The binder covered a mostly helical face of a type II toxin-antitoxin system RelE family toxin from Enterobacteriaceae. Two helical stretches and a neighbouring strand made up this surface, which mixed hydrophobic side chains with glutamines and positively charged residues. The binder was an antibody Fv.

Target sequence: MTYTVKFRDDALKEWLRLDKTIQQQFAKKLKKCSENPHIASAKLRGLKDCYKIKLRASGFRLVYQVIDDGNDSNLLIVFYVQIMPD

Starting design: VH: QVQLQESGPGLVAPSQSLSITCTVSGFSIDDAIMNWVRQPPGKGLEWLGMILLDIIKFYNSALKSRLSISKDNSKSQVFLKMNSLHTDDTARYYCARENHNGLGYWGQGTTLTVSS VL: DIVLTQSPASLSASVGETVTITCRASGNVRNLLAWYQQKQGKSPQLLVYYASKLADGVPSRFSGSGSGTQYSLKINSLQPDDFGSYYCQHSMSIPPTFGGGTKLEIK

Here is the predicted structure of the unmutated complex.
């Protein structure tokens, strides 16, 4: 089952500020997550069905929320994009 | 050598649908950021949309309800589909690969005329 | 949508002159600004990206500058091949709009 990737407006603005190479790296991980988004090791505490993606070499992070609708409306919503590496 | 080539129907009647194909060589479109841009005769450039992988797509909001972008990685092709054509859709249609923060590689474009 | 206003809309100049084309954005585009050259009947060609970085193969007589909402393309020592139309484009938001263009003609 594949989830549709969407961006919240504030996260989209930060996404567009990323170097395109960083966007391409995140997109590869997002594609994999869209096929199986409930990754226990990446789950954030205190937020409902939220997960992180970290680019190890560059240190950028992204957070998405999974929305299970049970229909063809299953979503993976990107709501945080870190534009400066740690 | 990087090459992009657009192909389309040339002439289409109003209210019909458009499908334009961008065929690429010299790079993989797998993770490339591919854009569509059009230019009406004698006028400026208008961005239509983009695709990154098969999961990240953005469209010009003025045209969003009529546009669809897809690709076939095995054929090195990117597709632009547009429904409900108007005479105002008459333009030269370009595909382009985004490089850094600019459109670094462009096709030659293909002309679409929407006329009865 | 962010609107890009180019000035001048048209410009006549002689070979060897230096010209400057400006692009004003209706909102801060944070140097996510590109310049393109388009010769009559041809595809656009990327000249400058990220406000000031030259694309591969672009002669050093082209330079971009600016920040925030104000950007410029400067062409030193015009060559015959430099005549045509010039467009700016931002990539700060969706849609990444183009400026209206500047036509550079031989005097």
């Amino acid at each position: 089952m594949t989830y549709t990737v969407k961006f919240r407006d504030d996260a989209l603005k930060e996404w567009l500020r990323l170097d395109k190479t960083i966007q391409q790296q995140f997109a590869k991980k997002l594609k994999k997550c869209s096929e199986n988004p409930h990754i226990a090791s990446a789950k954030l505490r205190g937020l409902k069905d939220c997960y992180k993606i970290k680019l190890r070499a560059s240190g950028f992070r992204l957070v998405y929320q999974v929305i299970d609708d049970g229909n063809d409306s299953n979503l993976l919503i990107v709501f945080y994009v870190q534009i400066m590496p740690d | 050598q990087v090459q992009l080539q657009e192909s389309g129907p040339g002439l289409v009647a109003p209210s019909q649908s458009l499908s334009i194909t961008c065929t690429v060589s010299g790079f993989s479109i797998d993770d490339a950021i591919m854009n569509w841009v059009r230019q009406p005769p004698g006028k400026g450039l208008e961005w239509l949309g983009m695709i990154l992988l098969d999961i990240i797509k953005f469209y010009n909001s003025a045209l969003k309800s009529r546009l669809s972008i897809s690709k076939d990685n095995s054929k090195s092709q990117v597709f632009l589909k547009m429904n409900s054509l108007h005479t105002d859709d008459t333009a030269r249609y370009y595909c382009a690969r985004e490089n850094h923060n600019g459109l670094g590689y462009w096709g030659q474009g293909t002309t679409l005329t929407v006329s009865s | 949508d962010i609107v890009l206003t180019q000035s001048p809309a048209s410009l006549s100049a002689s070979v060897g002159e230096t010209v400057t084309i400006t692009c004003r954005a209706s909102g801060n585009v944070r140097n996510l600004l590109a310049w393109y050259q388009q010769k009559q009947g041809k595809s656009p060609q990327l000249l400058v990206y990220y406000a000031s970085k030259l694309a591969d193969g672009v002669p050093s007589r082209f330079s971009g500058s600016g920040s925030g909402t104000q950007y410029s393309l400067k062409i030193n020592s015009l060559q015959p091949d430099d005549f045509g139309s010039y467009y700016c484009q931002h990539s700060m938001s969706i849609p990444p709009t183009f400026g209206g263009g500047t036509k550079l003609e031989i005097k």

All structures and changes in binding described here came from computation, not from experiment. Binder residues carry H: for the heavy chain or L: for the light chain, target residues have no prefix, and numbering runs sequentially along each chain rather than following an antibody scheme.

In the starting model, CDR-H2 lay across Val5, Phe7, Leu12, Trp15, Ala27 and Leu30, while heavy-chain acids paired with Lys20, Lys28 and Lys31. The light chain met Leu16 and Arg17. Each round began from the best design so far.

Round 1 changed H:Ile33 to Phe in CDR-H1, which was expected to enhance affinity. The isoleucine had rested against Lys20 and Gln24, and the phenylalanine kept both while also reaching Gln23. A broad, flat ring probably covered more of the carbon-rich stems of these long polar side chains. The mutation was carried forward.

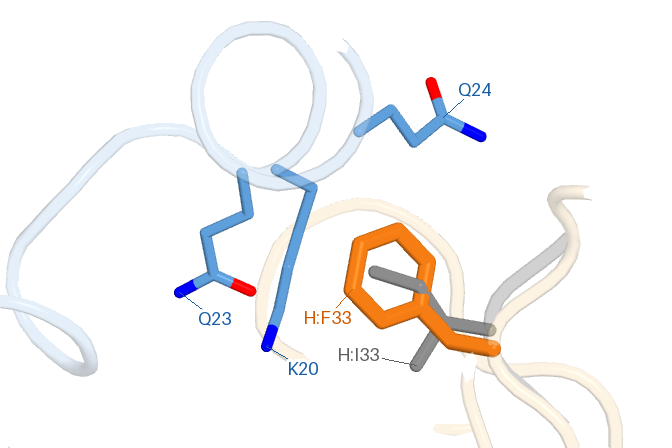
H:Ile33 to Phe beside Lys20, Gln23 and Gln24, with the old side chain in gray, the new one in orange and target residues in blue. In every panel, a dashed line is a polar contact in that particular model; the discussion ignores those that don't recur across predictions.

In round 2, H:Leu53 to Gly in CDR-H2 was expected to reduce affinity greatly. The leucine had lain against Ala27 and Lys28, and the variant could not be placed reliably on the target. Glycine removes the side chain and loosens the backbone, so both lost packing and a more mobile loop may have contributed. The leucine stayed.

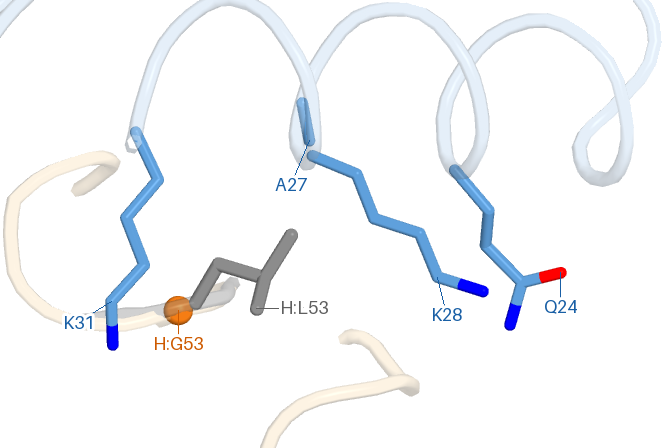
H:Leu53 to Gly, overlaid on the earlier design's pose, with Gln24, Ala27, Lys28 and Lys31.

Round 3 tried H:Phe33 to Gln, and a large reduction in affinity was expected. The ring had spanned Lys20, Gln23 and Gln24, whereas the glutamine variant had no dependable binding position. A flexible amide was presumably a poor substitute for a rigid nonpolar surface, even among polar neighbours. The mutation was dropped.

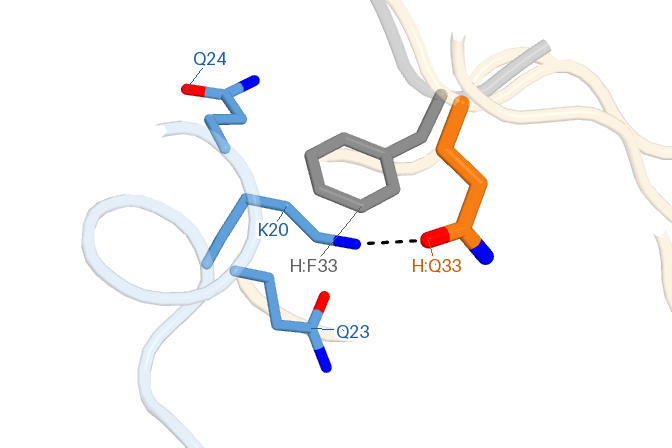
H:Phe33 to Gln near Lys20, Gln23 and Gln24.

Round 4 combined H:Ile55 to Val in CDR-H2 with L:Leu32 to Tyr in CDR-L1, and the pair was expected to enhance affinity. The shorter valine kept Lys31 but gave up Val5 and Leu30. On the light chain, the leucine had only grazed Leu16, whereas the tyrosine formed a hydrogen bond to the backbone of Arg17. Elsewhere H:Phe58 gained contact with Trp15, while H:Ile56 moved off Ala27 and L:Arg30 no longer leaned on Arg17. Neither mutation was tested alone, so the benefit could not be assigned to one of them. Both were carried forward.

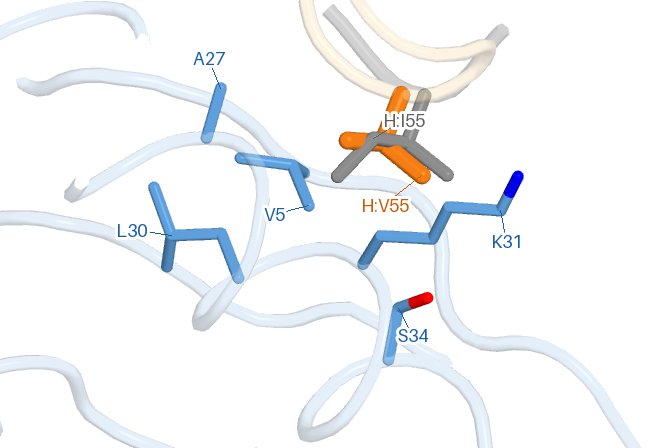
H:Ile55 to Val with Val5, Ala27, Leu30, Lys31 and Ser34.

For round 5, H:Ile56 to Asn and H:Phe58 to Trp, both in CDR-H2, were together expected to reduce affinity sharply. H:Ile56 had sat against Phe7 and Trp15, and H:Phe58 against those two and Leu12. The variant's placement was too uncertain to read new contacts. Asparagine may have been too polar for this hydrophobic patch, or tryptophan too bulky, but the round could not separate the two. Neither was kept.

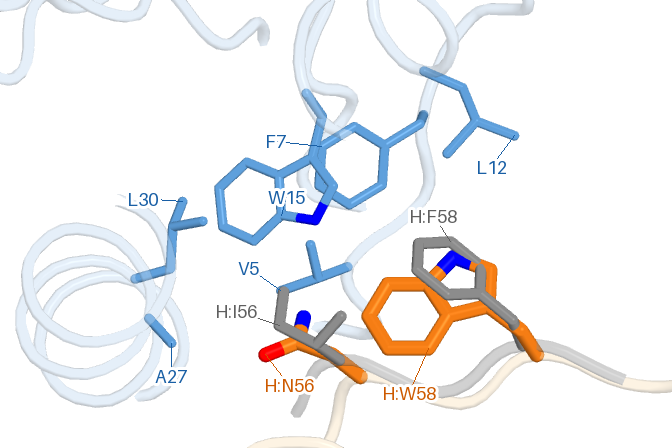
H:Ile56 to Asn and H:Phe58 to Trp, overlaid on the earlier design's pose, with Val5, Phe7, Leu12, Trp15, Ala27 and Leu30.

H:Leu52 to Ile, in round 6, was expected to reduce affinity by a wide margin. The leucine had touched Ala27 from CDR-H2, and no convincing complex emerged with isoleucine. The two residues are equal in size, but isoleucine branches closer to the backbone, which may have disturbed the loop or its fit against the helix. The contacts alone did not explain so large an effect. H:Leu52 was retained.

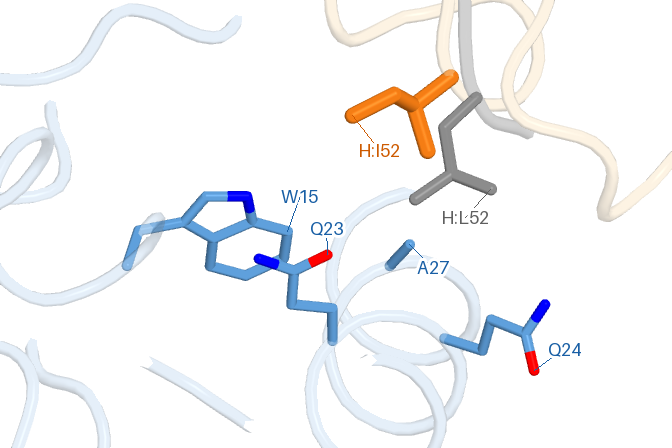
H:Leu52 to Ile with Trp15, Gln23, Gln24 and Ala27.

Round 7 shortened H:Ile56 to Val, with affinity expected to stay about the same. The valine lost Phe7, kept Trp15 and picked up Ala27. Nearby, H:Leu52 gained Gln24 and H:Val55 gained Leu30. Small adjustments along the loop seemed to make up for the missing methyl group, and the best design so far kept its isoleucine.

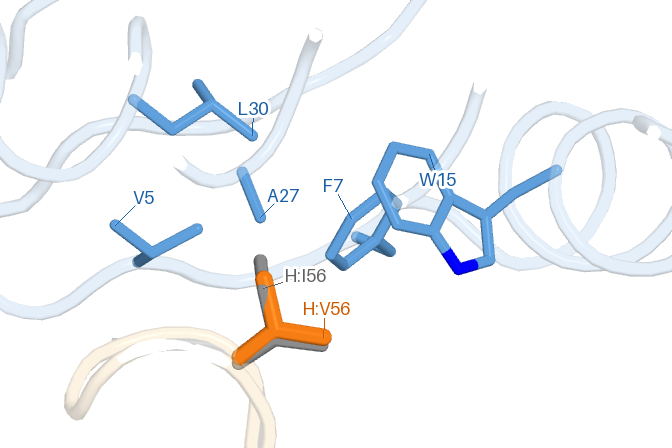
H:Ile56 to Val among Val5, Phe7, Trp15, Ala27 and Leu30.

Round 8 changed H:Phe33 to Leu, which was expected to reduce affinity substantially. In place of the ring's contacts with Lys20, Gln23 and Gln24, there was no trustworthy arrangement to inspect. Hydrophobicity alone was apparently not enough. Since the starting isoleucine had given a defined interface, shape probably mattered too, although the contacts did not show why leucine fared so poorly. The phenylalanine stayed.

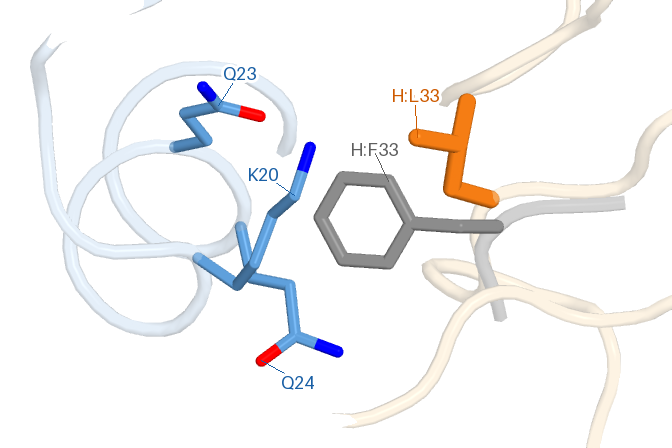
H:Phe33 to Leu, overlaid on the earlier design's pose, with Lys20, Gln23 and Gln24.

Round 9 paired H:Asp31 to Tyr in CDR-H1 with H:Ile56 to Phe, and the expected result was a steep reduction in affinity. The aspartate had lain against Lys28, forming a salt bridge with it and a backbone hydrogen bond to Gln24, while the isoleucine had contacted Phe7 and Trp15. How the variant would sit on the target was unclear. Tyrosine removed the charge needed for the salt bridge, and phenylalanine may have crowded the aromatic patch, so either could have been responsible. Both were discarded.

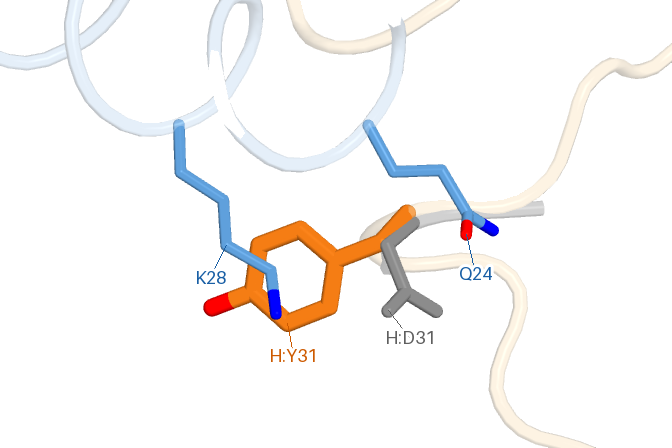
H:Asp31 to Tyr, overlaid on the earlier design's pose, with Gln24 and Lys28.

In round 10, L:Lys53 to Asn in CDR-L2 was expected to leave affinity essentially unchanged. Neither residue made lasting contact with the target. Removing a positive charge this far from the basic surface seemed to matter little, and the mutation was not adopted.

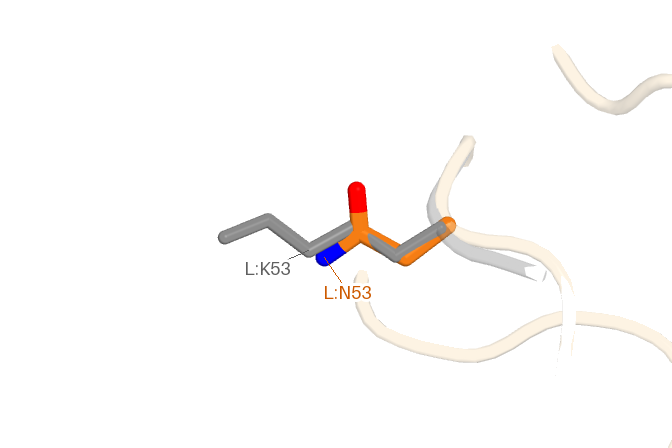
L:Lys53 to Asn, with no target residue close enough to be drawn.

Round 11 took L:Tyr32 to Phe, and no appreciable change in affinity was expected. The hydrogen bond to the Arg17 backbone disappeared along with the hydroxyl, but the ring settled against Arg17. This suggested that the hydrogen bond was dispensable as long as an aromatic ring remained. The tyrosine was kept.

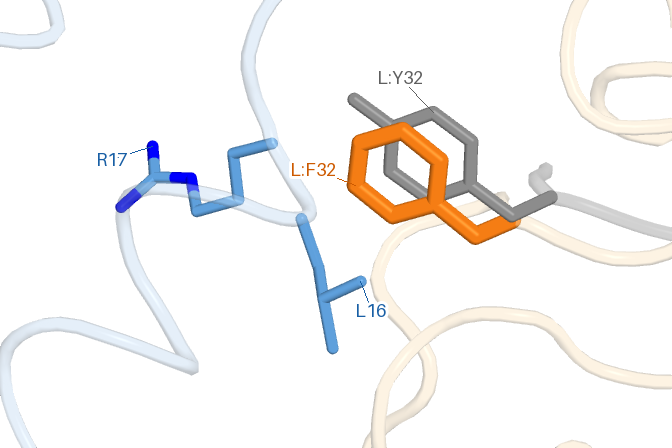
L:Tyr32 to Phe beside Leu16 and Arg17.

Round 12 reversed a charge in CDR-L1 with L:Arg30 to Glu, a mutation expected to enhance affinity. The arginine had held its positive charge close to Arg17, and the glutamate formed a salt bridge with that same residue. Replacing repulsion with attraction was the likely reason for the gain. This variant became the best design so far.

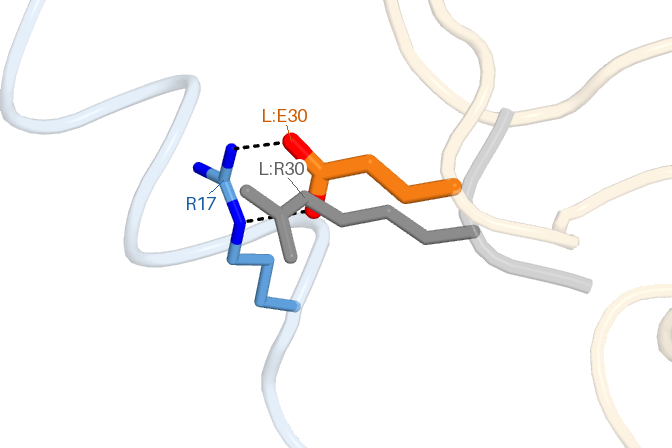
L:Arg30 to Glu next to Arg17.

With H:Phe33 to Glu in round 13, affinity was expected to be much reduced. The glutamate made a salt bridge with Lys20, but the ring's packing against Lys20, Gln23 and Gln24 was gone, and H:Phe58 lost Trp15. An ion pair apparently could not replace that close-fitting nonpolar surface, perhaps partly because Lys20 had a partner in H:Glu98 of CDR-H3. The mutation was rejected.

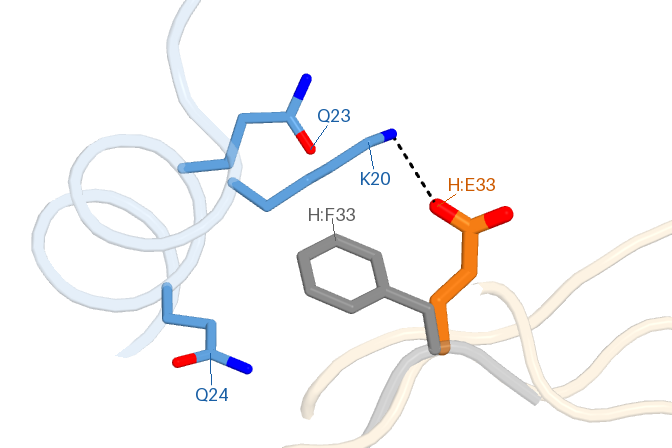
H:Phe33 to Glu with Lys20, Gln23 and Gln24.

Round 14 revisited H:Ile56 to Val, now with L:Glu30 present, and affinity was expected to hold roughly level. The valine again kept Trp15 and lost Phe7, while H:Val55 gained Leu30. As in round 7, the loop seemed to accommodate the smaller branched residue without benefit. The isoleucine remained.

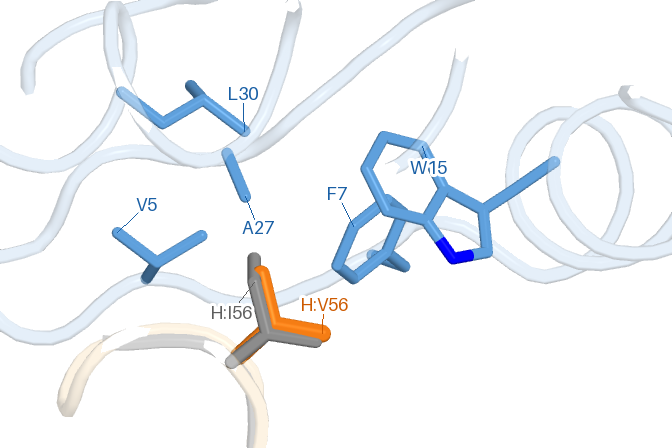
H:Ile56 to Val with Val5, Phe7, Trp15, Ala27 and Leu30.

In round 15, L:Ser93 to Ala in CDR-L3 was expected to make little difference to affinity. Both residues only brushed Leu16, though neighbouring L:Met92 gained contact with Arg17. The serine hydroxyl appeared to contribute little at this edge of the interface, and the mutation was not carried forward.

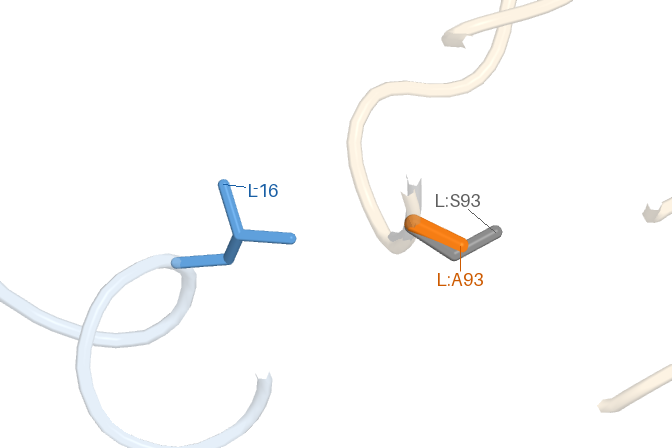
L:Ser93 to Ala near Leu16.

The best design overall was the one from round 12, carrying H:Ile33 to Phe, H:Ile55 to Val, L:Arg30 to Glu and L:Leu32 to Tyr. Its interface was modelled with confidence, and its affinity was expected to be greatly enhanced over the starting design.

Final design: VH: QVQLQESGPGLVAPSQSLSITCTVSGFSIDDAFMNWVRQPPGKGLEWLGMILLDVIKFYNSALKSRLSISKDNSKSQVFLKMNSLHTDDTARYYCARENHNGLGYWGQGTTLTVSS VL: DIVLTQSPASLSASVGETVTITCRASGNVENYLAWYQQKQGKSPQLLVYYASKLADGVPSRFSGSGSGTQYSLKINSLQPDDFGSYYCQHSMSIPPTFGGGTKLEIK

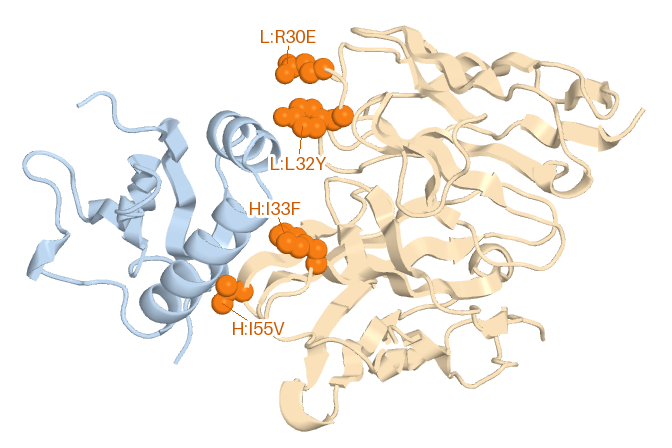
The whole final complex, with the target in pale blue, the binder in pale orange and the side chains that differ from the start as orange spheres.

For this target, the predictions favored closely fitted hydrophobic side chains combined with acids facing the basic residues. H:Phe33 was the preferred cover for Lys20, Gln23 and Gln24, with H:Leu52 and H:Leu53 against Ala27. The patch around Phe7, Leu12 and Trp15 was served by H:Phe58 and by isoleucine or valine at H:56, with L:Ile94 reaching Leu12 and Leu16 and H:Val55 lying against Lys31. Arg17 suited glutamate at L:30 and accepted either tyrosine or phenylalanine at L:32. H:Asp31, H:Asp54 and H:Glu98 paired with Lys28, Lys31 and Lys20 respectively, although none of these three salt bridges was tested in isolation.

The predictions argued against arginine at L:30, against glutamine, glutamate or leucine at H:33, and against isoleucine at H:52 or glycine at H:53. They also disfavored H:Asn56 with H:Trp58, and H:Tyr31 with H:Phe56, as pairs. An added acid was favored where it replaced a repelling charge, but not where it displaced a well-seated ring.